The starting design is a nanobody set against a nucleotidyltransferase family protein from an Ignavibacteria bacterium. Every structure here is a prediction, and every binding outcome is inferred from those structures without any measurement. Residues are numbered sequentially along each chain, not by an antibody scheme.

Target sequence: MTEELDTLRRVVGKLEEGGFNYMLTGSMAMGFYSIPRMTRHSDIVIVLSDKDIGKFVRLFEEDFFVDEYMVRESWNSKLMFNIFDKKSLFKIDFIIMQNENYEVLKFERKRRFTFEGFEINVISIEDLIVSKLFWARNSESQSS

Starting nanobody: EVQLVESGGGLVQAGGSLRLSCVASGIITRHHLMAWYRQPPGNERDWVATINRDKLTYADSVKGRFTVSRDNAKNTLYLQMNSLEPEDTATYYCWDAYSEIWGQGTLVTVSS

The nanobody gathers Leu33 (CDR1), Thr50 (CDR2), Trp95 (CDR3) and framework residues Tyr37 and Trp47 around the target's loop residue Phe65. Trp95, Ala97 and Glu100 cover target Phe84, while Tyr37, Trp95 and Trp102 meet target Leu89. Tyr37 also hydrogen-bonds to the backbone of target Lys86. Salt bridges run from the nanobody's Arg53, Lys55 and Glu100 to the target's Asp67, Glu61 and Lys91, respectively.

Each round adds mutations to the best design so far, called the reference.

Round 1 tries T57F+Y98F, which is predicted to weaken binding. Neither Thr57 in CDR2 nor Tyr98 in CDR3 has a stable contact to lose, yet the variant cannot be placed reliably on the target. The contacts offer no explanation, and the starting design remains the reference.

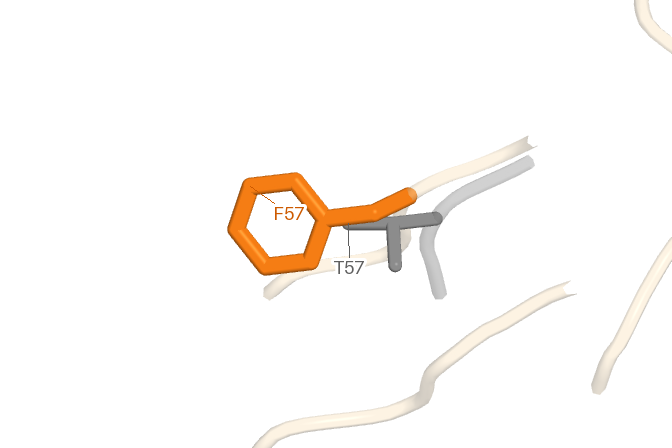
T57F, with no target residue near enough to draw; close-ups show the old side chain in gray, the new one in orange and target residues in blue. Throughout, dashed lines are the polar contacts of just the one model drawn; some don't hold up in repeat predictions, and the text doesn't count them.

Round 2, T50D+Y98F, is predicted to strengthen binding greatly. Asp50 keeps threonine's contact with target Phe65 and adds a salt bridge to target Lys86. Phe98 finds no lasting partner, and Ala97 slips away from target Phe84. The new charge pair is the likeliest source of the gain, although Asp50 is not tested alone. Both mutations enter the reference.

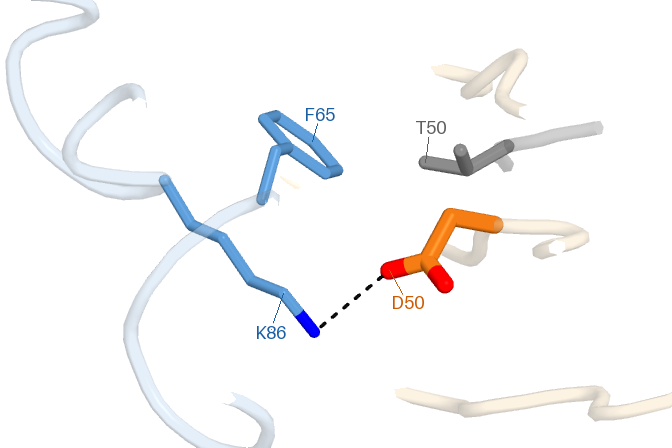
T50D beside target Phe65 and Lys86.

In round 3, R30F+D50E is expected to weaken binding sharply. Position 30 in CDR1 stays clear of the target, and Glu50 retains both the Phe65 contact and the Lys86 bridge, so no lost contact accounts for the drop. Glutamate's extra methylene may fit poorly here, or the phenylalanine may disturb CDR1. The reference is unchanged.

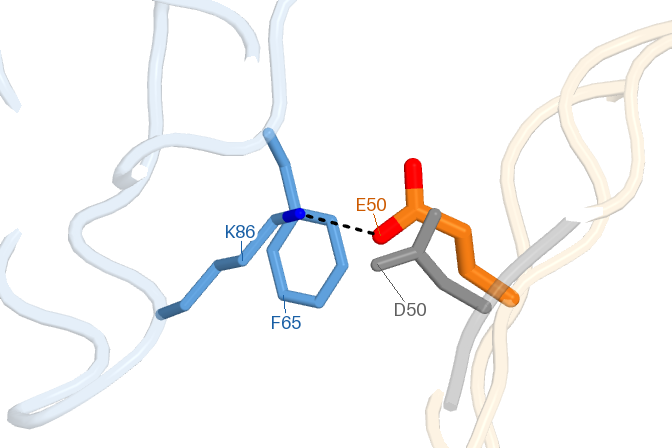
D50E with target Phe65 and Lys86.

Round 4 brings L33F+R53K and a prediction of weaker binding. The larger Phe33 touches target Val66 as well as Phe65. Lys53 keeps arginine's charge but lacks its flat guanidinium group, and it loses both the bridge to target Asp67 and the packing against target Tyr69. Either that loss or the added bulk at 33 could be responsible, and neither mutation is kept.

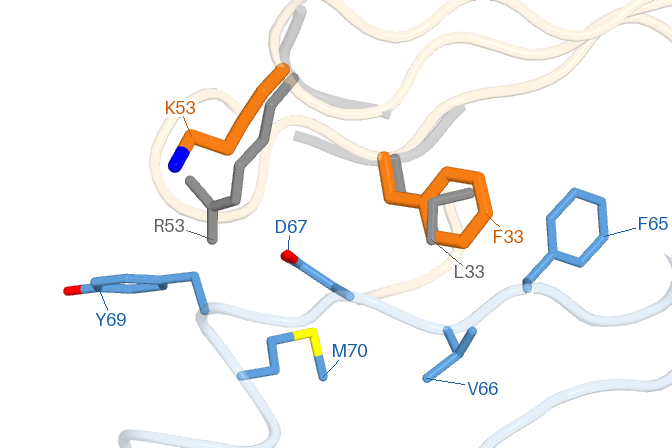
L33F and R53K near target Phe65, Val66, Asp67, Tyr69 and Met70.

With D50Q+A97I in round 5, predicted binding weakens considerably. Neutral Gln50 still lies against target Phe65 but offers Lys86 a hydrogen bond in place of the salt bridge. Ile97 reaches target Phe65 and Phe84, where alanine only grazes the latter, while Trp95 loses target Leu89. The extra packing apparently cannot offset the missing charge, though isoleucine may also crowd Trp95. The pair is dropped.

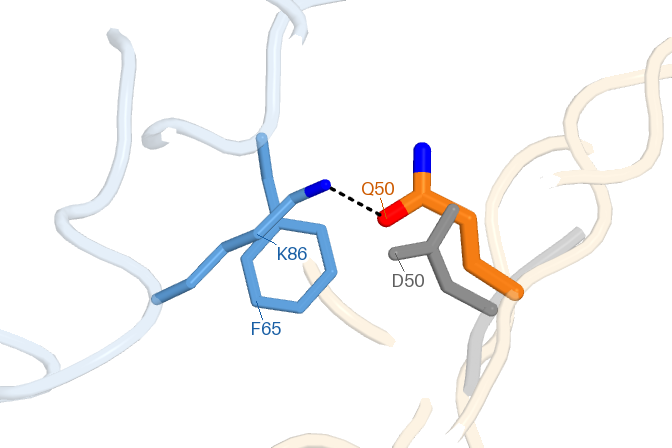
D50Q next to target Phe65 and Lys86.

Round 6 tests D50L+R53F, and the modelled binding is much weaker. No dependable binding arrangement emerges. Both mutations replace a charged CDR2 side chain with a hydrophobic one, so the bridges to target Lys86 and Asp67 can no longer form, a plausible cause. The reference stands.

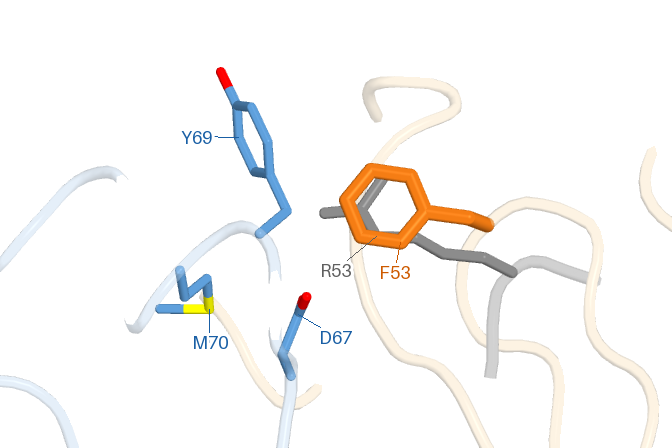
R53F with target Asp67, Tyr69 and Met70.

N52Y+W95Y, in round 7, is also predicted to weaken binding severely, leaving the nanobody's placement uncertain. In the reference, Asn52 of CDR2 hydrogen-bonds to the backbone of target Val66, and Trp95 spans target Phe65, Phe84 and Leu89. Tyrosine may be too large for the first role and too small for the second, but the two effects cannot be separated. Both are discarded.

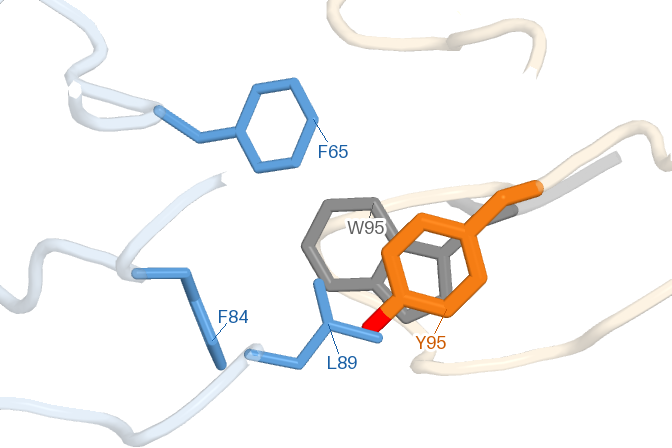
W95Y among target Phe65, Phe84 and Leu89.

Round 8 introduces L33H+N52H, which weakens predicted binding. His33 stays on target Phe65, while His52 trades the Val66 backbone bond for hydrogen bonding and packing with target Asp67. Neighbors shift too: His31, Asp50 and Ala97 gain packing on target Tyr69, Lys86 and Phe65, respectively, but Trp47 leaves Phe65 and Arg53 leaves Tyr69. A polar ring may be a poorer partner for Phe65 than leucine, and the new contacts seem not to repay those lost. The reference holds.

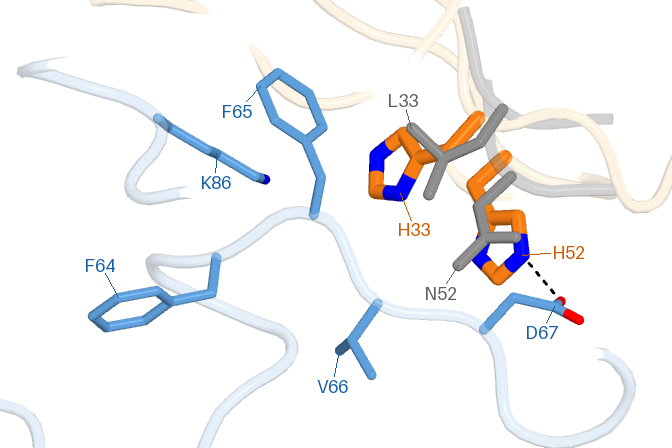
L33H and N52H with target Phe64, Phe65, Val66, Asp67 and Lys86.

For round 9, H31N+A97V, the prediction is stronger binding. Position 31 has no persistent contact before or after. Val97 rests against both target Phe65 and Phe84, suggesting that its branched side chain fills space alanine leaves open. Phe98 now settles on target Asp67 and Met70, and Asn52 gains a hydrogen bond to Asp67. Isoleucine reached the same two rings in round 5, but was smaller in neither size nor risk of crowding, and came with the loss of Asp50, so the two are hard to compare. This pair joins the reference.

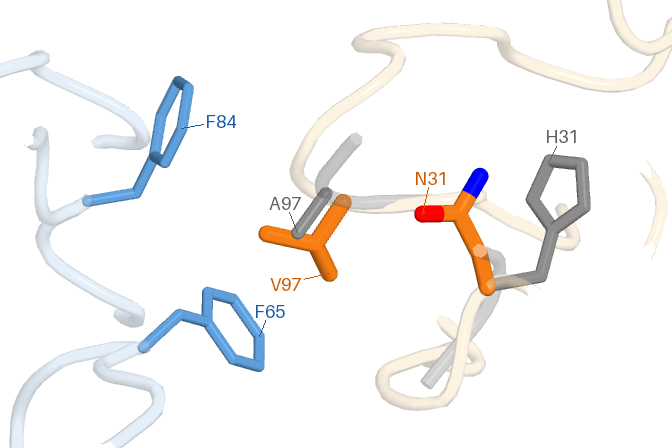
A97V and H31N, shown with target Phe65 and Phe84.

Round 10 combines L33K+D50E and is expected to weaken binding heavily. The model finds no convincing fit. Lys33 puts a charge where leucine covers target Phe65, which is probably costly, and glutamate at 50 features in a large loss for the second time. Neither is carried forward.

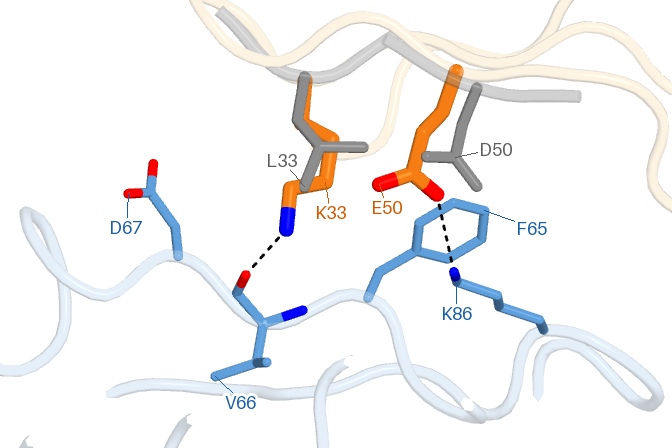
L33K and D50E near target Phe65, Val66, Asp67 and Lys86.

In round 11, D50L+W95N leads to far weaker computed binding, again without a trustworthy complex. Leucine cannot pair with the charge of target Lys86, and the small, polar Asn95 cannot supply tryptophan's broad surface against target Phe65, Phe84 and Leu89. Either could be enough to unseat the nanobody, and the reference stays as it is.

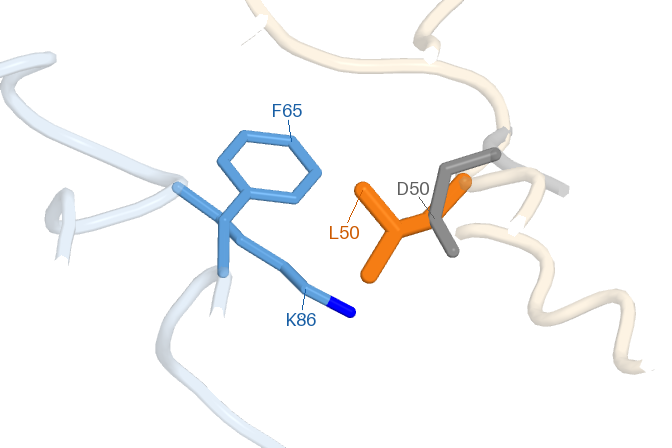
D50L laid onto the earlier design's pose, with target Phe65 and Lys86.

Round 12 applies R30G+T57F, which is predicted to strengthen binding. Thr57 only brushes target Lys86, whereas Phe57 lies against the target's helical Glu61 and Glu62, presumably along their methylene groups. Gly30 makes no contact, though it could alter CDR1's shape. The gain comes despite Asn52 losing target Asp67 and Trp95 losing target Phe84. T57F was also part of round 1's loss, so its value may depend on the mutations acquired since, or Gly30 may contribute. Both are adopted.

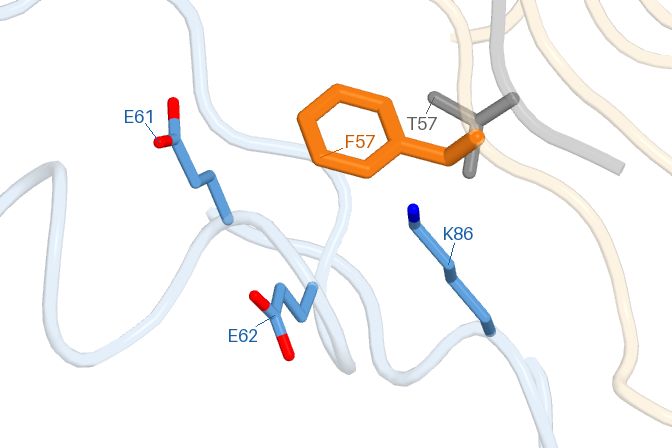
T57F with target Glu61, Glu62 and Lys86.

Weaker binding is predicted for round 13, L33F+F57D. Phe33 adds target Asp67 to leucine's contacts with Phe65 and Val66. Asp57 abandons the target glutamates and bridges to target Lys86, already paired with Asp50. Meanwhile Asn52 loses its bond to the Val66 backbone, and Lys55 no longer packs against target Glu61. A further salt bridge seems a poor exchange for all this, and Phe33 has now appeared in two losses. The reference is retained.

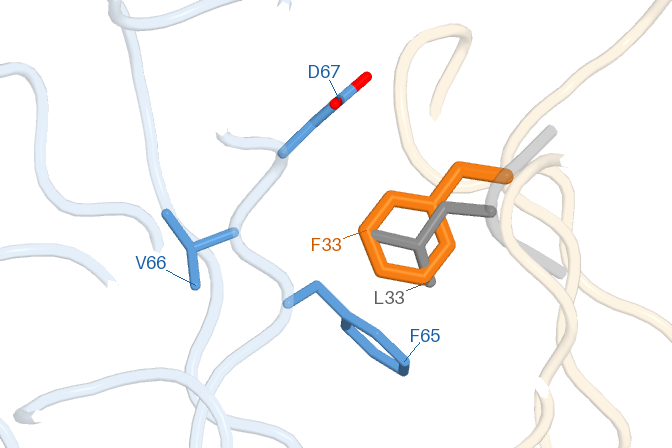
L33F beside target Phe65, Val66 and Asp67.

Round 14, D54E+S99T, leaves predicted binding essentially unchanged. These conservative swaps in CDR2 and CDR3 do not engage the target before or after. Trp95 regains target Phe84 as Phe98 gives it up, perhaps an even trade. The mutations are not kept.

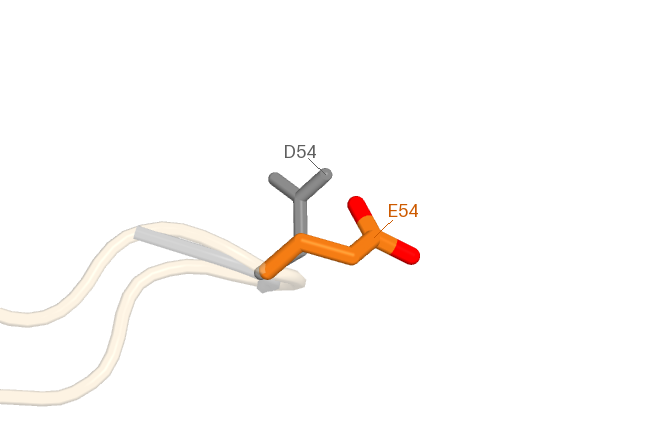
D54E, with no target residue close enough to be drawn.

Round 15 tests R53K+F98L, and binding is predicted to stay about the same. Lys53 again lets go of target Asp67 and Tyr69. Phe98 lies across target Asp67, Met70, Asn82 and Phe84, whereas Leu98 merely skims Met70, and Trp47 comes off target Phe65. The contacts do not explain why so much can go at so little cost. The result suggests that Arg53 and Phe98 are dispensable in this background, and that Phe33 may have mattered more than Lys53 in round 4. The reference is not replaced.

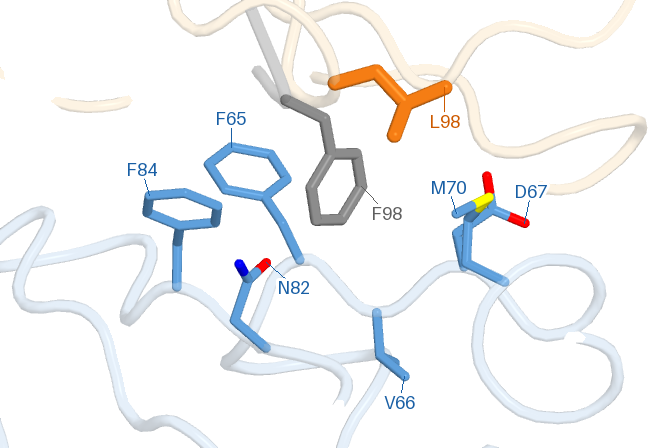
F98L with target Phe65, Val66, Asp67, Met70, Asn82 and Phe84.

The best design overall is the one from round 12, carrying R30G+H31N+T50D+T57F+A97V+Y98F. It is predicted to bind much more strongly than the start, with a confidently modelled interface.

Final nanobody: EVQLVESGGGLVQAGGSLRLSCVASGIITGNHLMAWYRQPPGNERDWVADINRDKLFYADSVKGRFTVSRDNAKNTLYLQMNSLEPEDTATYYCWDVFSEIWGQGTLVTVSS

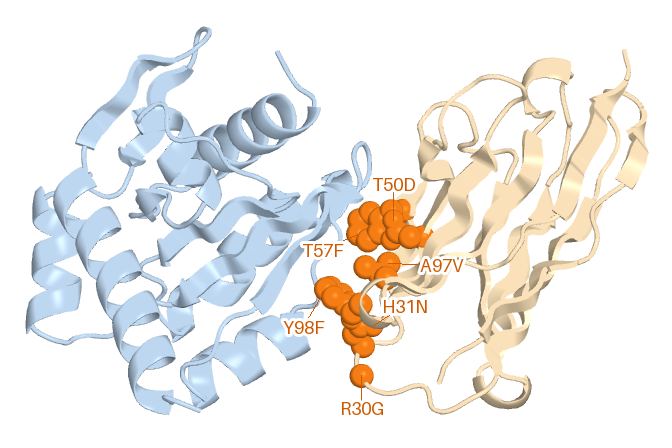
The final complex, with the target in pale blue, the nanobody in pale orange and side chains that differ from the start as orange spheres.

The predictions favor a binder that encloses target Phe65 in mostly hydrophobic side chains, here Leu33, Ala35, Tyr37, Trp47, Trp95 and Val97. A modest branched residue at 97 also reaches target Phe84, while Tyr37 and Trp102 cover target Leu89. The clearest polar preference is a short acid at 50 facing target Lys86, as every variant replacing Asp50 is predicted to bind far more weakly. Asn52 suits the backbone of target Val66, and with these features in place, an aromatic ring at 57 fits against target Glu61 and Glu62. Lys55 and Glu100 maintain bridges to target Glu61 and Lys91, though neither is varied, while Arg53 and Phe98 appear more negotiable than their contacts imply.

Since mutations always come in pairs, the cautions are inferences too. The predictions disfavor a longer or uncharged residue at 50, an aromatic or charged one at 33, a ring at 52, anything smaller than tryptophan at 95, and an acid at 57. Added contacts are worth little if they displace those around target Phe65, Val66 and Lys86.